User: The target is Fucolectin tachylectin-4 pentraxin-1 domain-containing protein.

Target sequence: MKLLLLAVLVWTASDEASADKNLALQGRATMSSIFKDTESHWGYLGMAINAIDGNPDTDYYHGSCFHTHTELSPWWRVDLLRSYRISRITITNRGDCCRSRINGAEILVGDSLTNNGNNNPRCAVVTSLPDGGTQTYYCRNMVGRYVNIVLTGKTECLHLCEVQVFGENLPNEHPCF

Starting minibinder sequence: GISLKELKEEFSSIAQQKLISIMMAQESAGVEERKEFREEKKELIKEGKEYLKKLDKEIKKEE

Predicted structure:
Amino acid sequence: MKLLLLAVLVWTASDEASADKNLALQGRATMSSIFKDTESHWGYLGMAINAIDGNPDTDYYHGSCFHTHTELSPWWRVDLLRSYRISRITITNRGDCCRSRINGAEILVGDSLTNNGNNNPRCAVVTSLPDGGTQTYYCRNMVGRYVNIVLTGKTECLHLCEVQVFGENLPNEHPCF
Amino acid sequence: GISLKELKEEFSSIAQQKLISIMMAQESAGVEERKEFREEKKELIKEGKEYLKKLDKEIKKEE
Repeated sequence: MKLLLLAVLVWTASDEASADKNLALQGRATMSSIFKDTESHWGYLGMAINAIDGNPDTDYYHGSCFHTHTELSPWWRVDLLRSYRISRITITNRGDCCRSRINGAEILVGDSLTNNGNNNPRCAVVTSLPDGGTQTYYCRNMVGRYVNIVLTGKTECLHLCEVQVFGENLPNEHPCF
Repeated sequence: GISLKELKEEFSSIAQQKLISIMMAQESAGVEERKEFREEKKELIKEGKEYLKKLDKEIKKEE
């Protein structure tokens, strides 16, 4: 009796276009404050990294979203570690409650850390999102190292469950190793 | 010797420390390692919630 199994796995390696890579996955995130969740016994469940870890789960209590305190002009930022030509940014709203807290948030792209990056040019404004909704905003190839999301002038808490940043390297951005 | 309420507090403290440790490691990790840490975080939260719910039930019986 022979047992011969040759498994030829052919995957379609179809979509290595460098312009479609999610740049946020390698970035470093920070935020204006971190909500201390006293009811869940976890303390700081909503750290900034949760939005760039590739986990699109929209239930805050699964540890999948960042969450600030209620404060004036709360913000979140990812440092992409260098400047890129940014084509689009996709965000995923919290799904377990509170869909309207994101309304009016500005998505900013730029190279400055003045005012925590909140003076950088605006890519888009979030008008509304459903619970757990995902929306893509096109940034018209703005150049930036920092992507900020801020509720300017509002006293609110800010939470999102995923932030994806798509773009490409700038010409001559990579000097020799 | 340890009461159920004290056990709950001790578990919560240890779980919080572990959660912070995982997320700090996640911040400094590369893309593939971040996936491993996010799964570790998810499992810690899931298992911890189940345990705390069980403790809350037992505490309520003693009251």

Advisor: All structures and binding outcomes here are computed predictions, not experimental measurements.

User: I only have budget for mutants that improve binding. Does the binder with Ile20→Val and Arg34→Leu qualify?

Advisor: It doesn't; predicted binding goes down sharply. In the parent, the best design so far, binder Arg34 hydrogen-bonds to the backbone of target Leu25 and Gly27, while Ile20 only grazes target Tyr44. The mutant cannot be placed reliably on the target. A leucine side chain cannot make those hydrogen bonds, so it is the likelier cause, though the swaps are not tested separately.

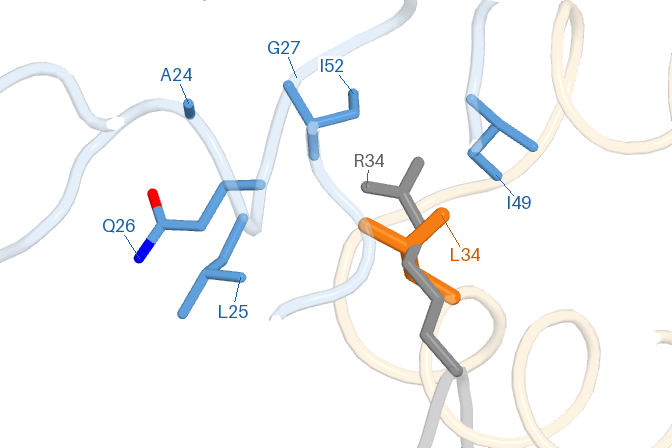
Binder Arg34→Leu, with the old side chain gray, the new one orange, and target residues including Leu25 and Gly27 blue. Dashes in these pictures mark polar contacts in a single prediction; only those that persist from model to model count as bonds in the text.

User: Describe the change in predicted affinity from Lys41→Tyr with Leu44→Phe.

Advisor: Predicted affinity falls steeply, and no dependable complex emerges. Binder Lys41 forms a salt bridge with target Asp53 and hydrogen-bonds to target Asn50 and the Gly63 backbone. Binder Leu44 rests against target Trp42. Tyrosine removes the charge and phenylalanine adds bulk, so either could disrupt the fit.

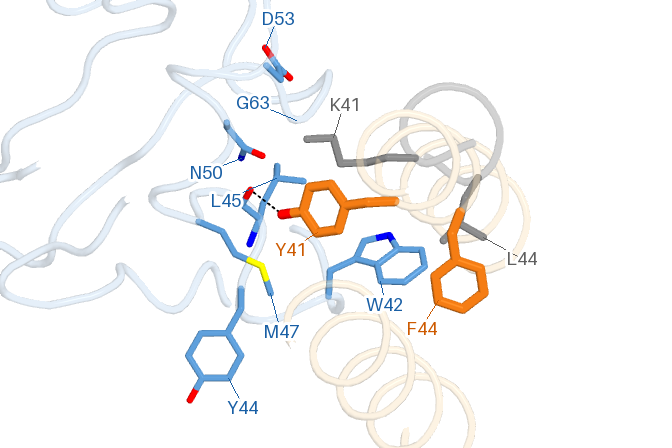
Binder Lys41→Tyr and Leu44→Phe, with target Trp42, Asn50, Asp53 and Gly63.

User: Would dropping Leu52→Ser from the panel mean missing a better binder?

Advisor: No, it is predicted to bind about the same, so the parent stays. Binder Leu52 lies against target His41. Serine keeps that contact and adds a hydrogen bond to the same residue, which may offset its smaller nonpolar surface.

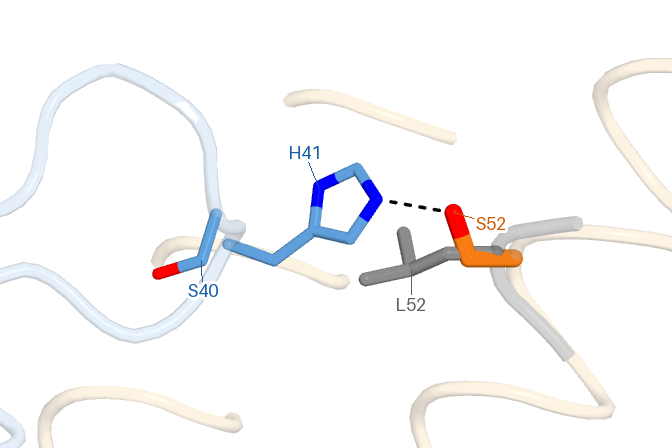
Binder Leu52→Ser beside target Ser40 and His41.

User: Does Gln16→Arg with Leu52→Lys impair binding?

Advisor: Yes, modelled binding is severely impaired. Binder Gln16 hydrogen-bonds to the backbone of target His41 and nestles against the loop from His41 to Gly43, which binder Leu52 also touches. Two long, positive side chains may suit that loop poorly, but the mutant's placement is too uncertain to tell.

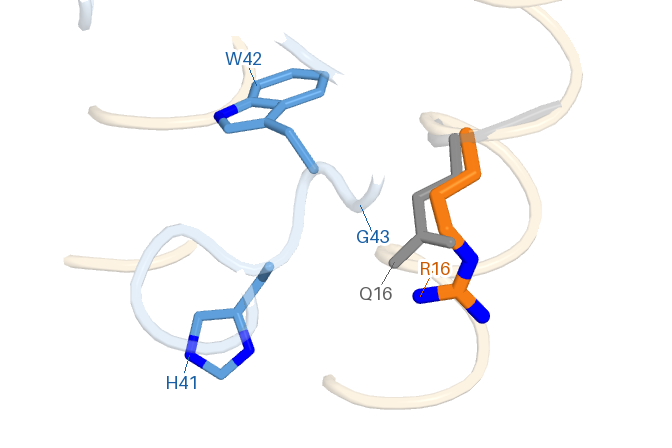
Binder Gln16→Arg overlaid on the parent's pose, with target His41, Trp42 and Gly43.

User: I'm deciding whether to order Glu27→Asn with Arg38→Leu. Does it bind better or worse than the parent?

Advisor: Better; predicted binding improves greatly. Binder Asn27 keeps glutamate's contact with target Ile49, and adds contact with target Arg28 and a hydrogen bond to the Ala29 backbone. Binder Leu38 gives up arginine's hydrogen bonds to the backbone of target Asp53 and Gly54, retaining only contact with Asn55. The short amide may fit its site more closely, though neither swap can take sole credit. This mutant becomes the parent.

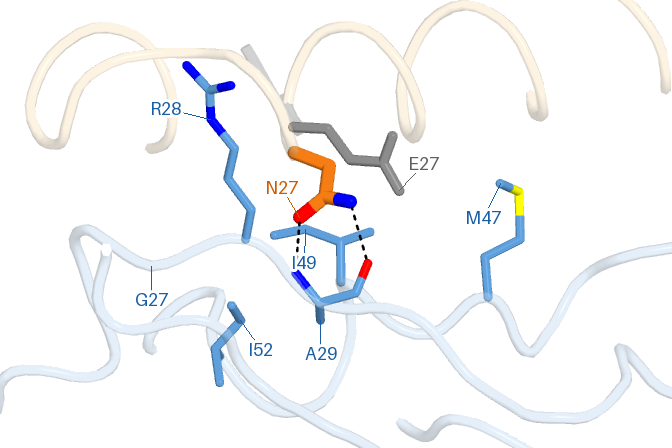
Binder Glu27→Asn near target Arg28, Ala29 and Ile49.

User: Does Leu38→Ser lose or gain affinity relative to this parent?

Advisor: It loses a great deal of predicted affinity. Binder Leu38 sits against target Asn55, whereas serine hydrogen-bonds to target Asp53 and Asn55. Elsewhere, binder Lys42 gains a salt bridge with target Asp57, and binder Asn27 loses touch with target Arg28. New polar contacts must repay the cost of shedding water, and these perhaps cannot replace leucine's bulk and its support for the helix.

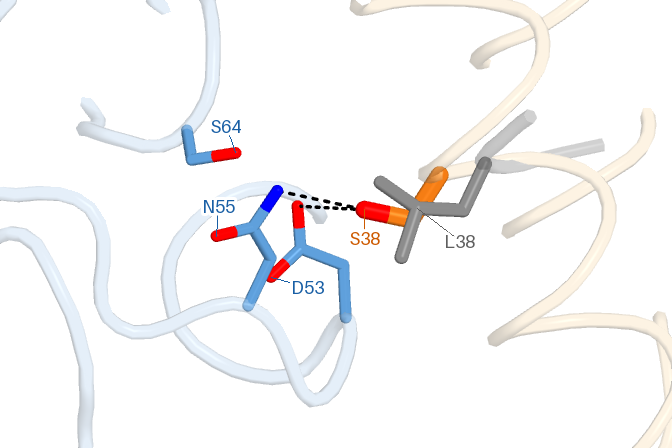
Binder Leu38→Ser with target Asp53, Asn55 and Ser64.

User: Does Gln16→His qualify for my budget by improving binding?

Advisor: It doesn't; computed binding goes down. The binder's hydrogen bond moves from the backbone of target His41 to that of Trp42, and the ring lies along target Trp42, Gly43 and Tyr44. Binder Ile45 also loses contact with Trp42, suggesting that the stiffer side chain unsettles nearby packing.

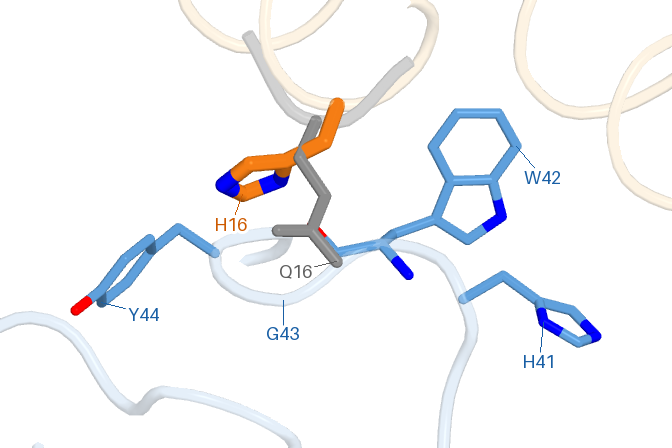
Binder Gln16→His beside the target loop from His41 to Tyr44.

User: How does predicted affinity change with Gln16→Met and Arg34→Val?

Advisor: It falls a long way, leaving no trustworthy bound structure. Binder Gln16 hydrogen-bonds to the target backbone at His41, and binder Arg34 does so at Leu25 and Gly27. Neither replacement side chain can donate a hydrogen bond, which plausibly explains the loss.

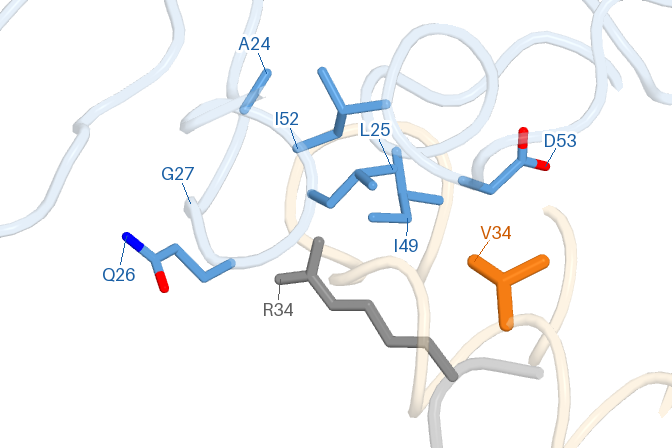
Binder Arg34→Val overlaid on the parent's pose, with target Leu25, Gly27 and Asp53.

User: If I drop Ile45→Lys, do I miss a better binder?

Advisor: No, drop it; expected binding declines sharply. Binder Ile45 leans on target Trp42, and the mutant finds no convincing position on the target. A charged group is probably costly in this hydrophobic patch.

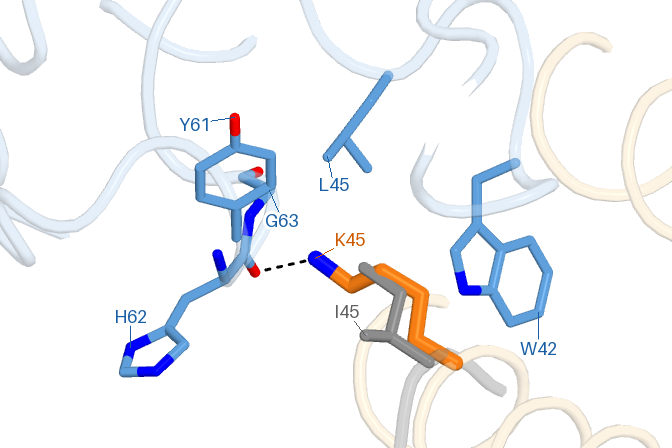
Binder Ile45→Lys near target Trp42, Leu45 and His62.

User: Does the binder swap Lys53→Asp impair binding?

Advisor: No, it improves predicted binding. Binder Lys53 has no lasting contact with the target, while aspartate hydrogen-bonds to target His41. A carboxylate is a good partner for histidine, and that seems to outweigh the lost contact between binder Leu19 and target Leu45. The swap is carried into the parent.

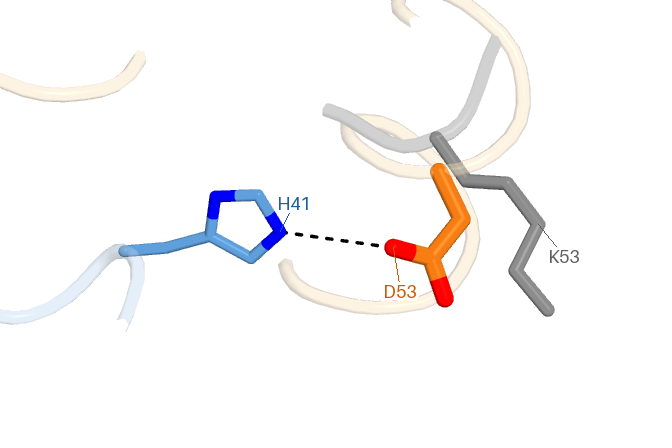
Binder Lys53→Asp beside target His41.

User: I'm considering ordering Ser28→Gln with Lys49→Ser. Is it better or worse than the parent?

Advisor: Better; modelled binding improves. Binder Ser28 hardly reaches target Arg28, but the longer glutamine lies against it and forms a hydrogen bond. Binder Ser49 trades lysine's contact with target His41 for a hydrogen bond to target Trp42. Meanwhile, binder Gln16 shifts its hydrogen bonding to the backbone of target Gly43 and Tyr44, and both it and binder Ile45 leave Trp42. Either swap could drive the gain, and both join the parent.

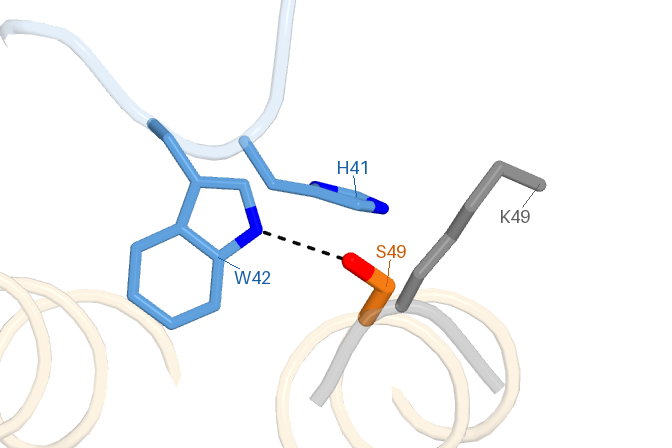
Binder Lys49→Ser with target His41 and Trp42.

User: Tell me whether Gln16→Asn with Arg34→Lys loses or gains affinity.

Advisor: Neither, by prediction, so the parent stands. Binder Arg34 now hydrogen-bonds to the backbone of target Ala24, Leu25, Gly27 and Ile52, and lysine preserves the bonds to Leu25 and Gly27. Binder Asn16 bonds to the target backbone at His41 and Gly43 instead of Gly43 and Tyr44. Keeping an amide and a positive donor appears sufficient.

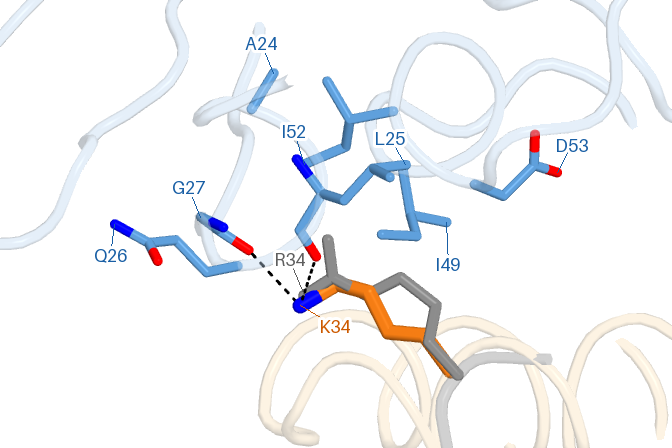
Binder Arg34→Lys among target Ala24, Leu25, Gly27 and Ile52.

User: Does Arg34→Leu with Leu52→Thr qualify as an improvement?

Advisor: It doesn't; predicted binding plunges, and the complex is no longer modelled reliably. Leucine cannot supply binder Arg34's hydrogen bonds to the target backbone, while threonine alters a side chain touching target His41. Since serine is tolerated at binder position 52 in an earlier parent, losing arginine is the more probable cause.

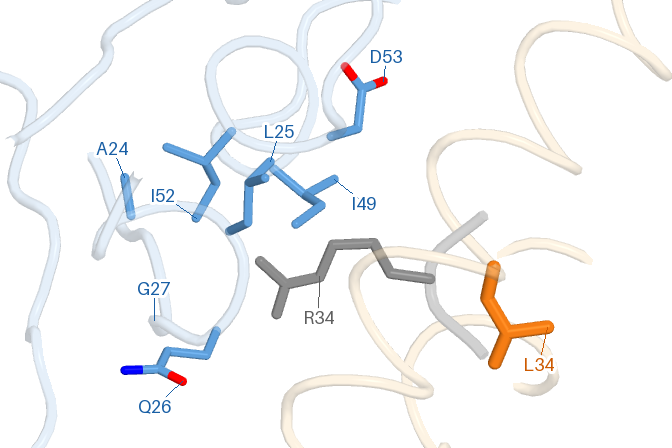
Binder Arg34→Leu overlaid on the parent's pose, with target Ala24, Leu25, Gly27 and Ile52.

User: Describe what the binder swap Lys41→His does to predicted affinity.

Advisor: It falls drastically, with no credible docked arrangement. This single swap shows that the prediction depends on binder Lys41. Histidine is shorter and mostly neutral, so it probably cannot maintain the salt bridge to target Asp53 or the hydrogen bonds to target Asn50 and Gly63.

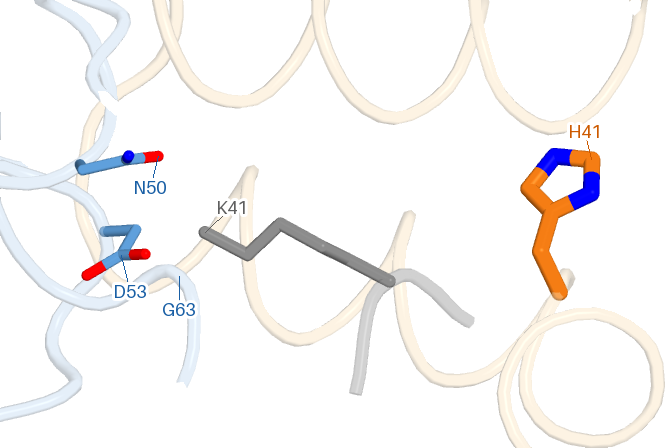
Binder Lys41→His overlaid on the parent's pose, with target Asn50, Asp53 and Gly63.

User: Would leaving out Asn27→Arg with Asp56→Gln mean missing a better binder?

Advisor: No, leave it out; computed binding declines. Binder Arg27 still touches target Ile49 but loses asparagine's contact with target Arg28 and its bond to the Ala29 backbone. Binder Ile20 also comes away from target Tyr44 and Met47. Binder Asp56 only brushes target His41 and Gln56 has no steady partner, so a large positive side chain near target Arg28 is the likelier problem.

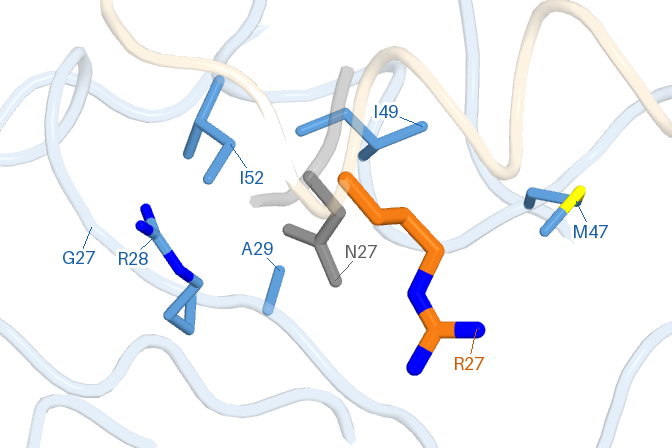
Binder Asn27→Arg near target Arg28, Ala29 and Ile49.

User: Does Ile45→Leu impair binding?

Advisor: No; predicted binding stays about the same, and the parent is kept. Like isoleucine, the binder's new leucine touches target Leu45, and it also reaches target Trp42. Binder Gln16 moves its hydrogen bonding back to the target His41 backbone. Either branched hydrophobic side chain seems to serve here, unlike lysine.

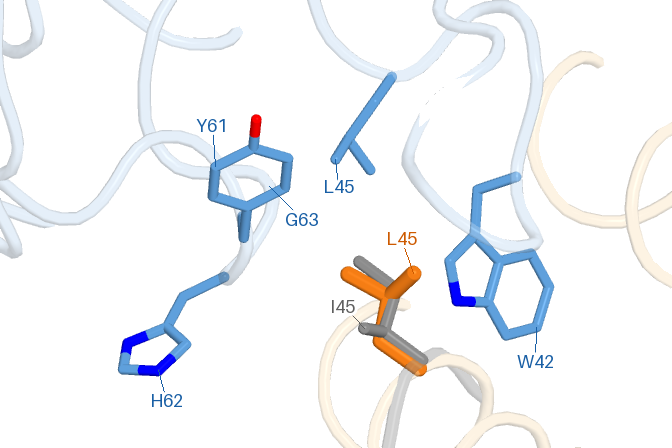
Binder Ile45→Leu with target Trp42, Leu45 and His62.

User: Before I decide on ordering Gln16→Glu with Ser49→Trp, does it bind better or worse than the parent?

Advisor: Worse; expected binding drops. Binder Glu16 merely skims the target loop, losing the bonds to the Gly43 and Tyr44 backbone, perhaps because it lacks glutamine's donor group. Binder Trp49 lies against target Ser40, His41 and Trp42 but forfeits serine's hydrogen bond, and binder Leu44 loses contact with Trp42. Either swap may contribute.

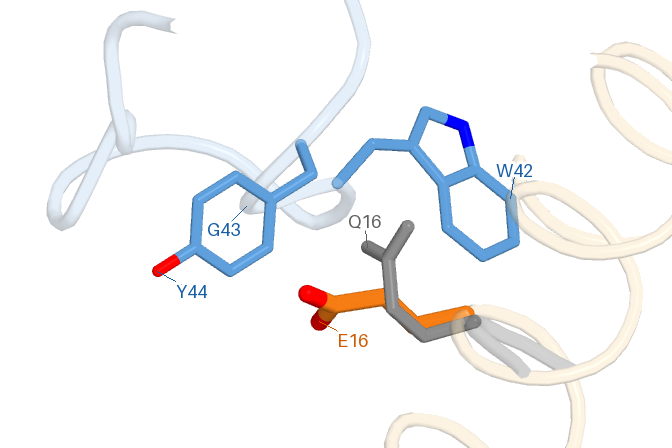
Binder Gln16→Glu beside target Trp42, Gly43 and Tyr44.

User: Which design is best overall?

Advisor: The parent carrying Glu27→Asn, Ser28→Gln, Arg38→Leu, Lys49→Ser and Lys53→Asp, which is predicted to bind far better than the start.

Its sequence: GISLKELKEEFSSIAQQKLISIMMAQNQAGVEERKEFLEEKKELIKEGSEYLDKLDKEIKKEE

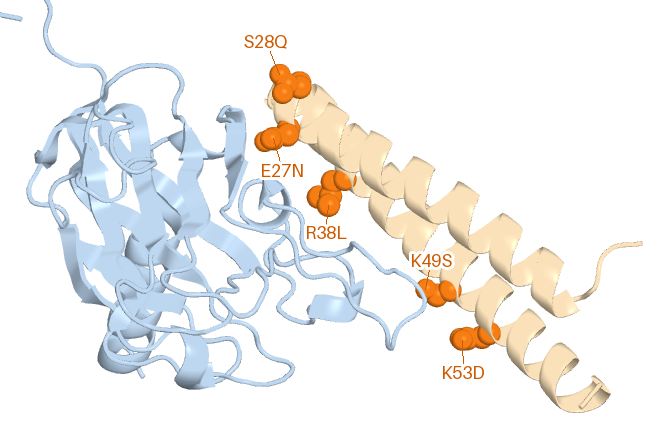
The final complex, with the target pale blue, the binder pale orange, and side chains that differ from the start as orange spheres.

User: What does this target want from a binder?

Advisor: The predictions favor two long, positive side chains on the binder's second helix: lysine at 41 for target Asn50, Asp53 and Gly63, and arginine or lysine at 34 for the target backbone at Leu25 and Gly27. They also favor leucine at binder position 38 against target Asn55, and isoleucine or leucine at 45, which joins binder Ala15, Leu19 and Leu44 around target Trp42 and Leu45.

Neutral amides at binder positions 16, 27 and 28 appear to suit the target's His41 to Tyr44 loop and its Arg28 to Ala29 strand. Binder Ser49 and Asp53 offer hydrogen bonds to target Trp42 and His41, respectively, while binder position 52 accepts leucine or serine. The evidence for positions 27, 28, 34 and 49 comes only from paired swaps.

In the binder, the predictions disfavor rings at 41, lysine at 45, serine at 38 and histidine at 16. Less certainly, they argue against nonpolar residues at 34, charge at 16, arginine at 27 and tryptophan at 49. Extra hydrogen bonds alone do not ensure better predicted binding, especially when they replace a nonpolar contact.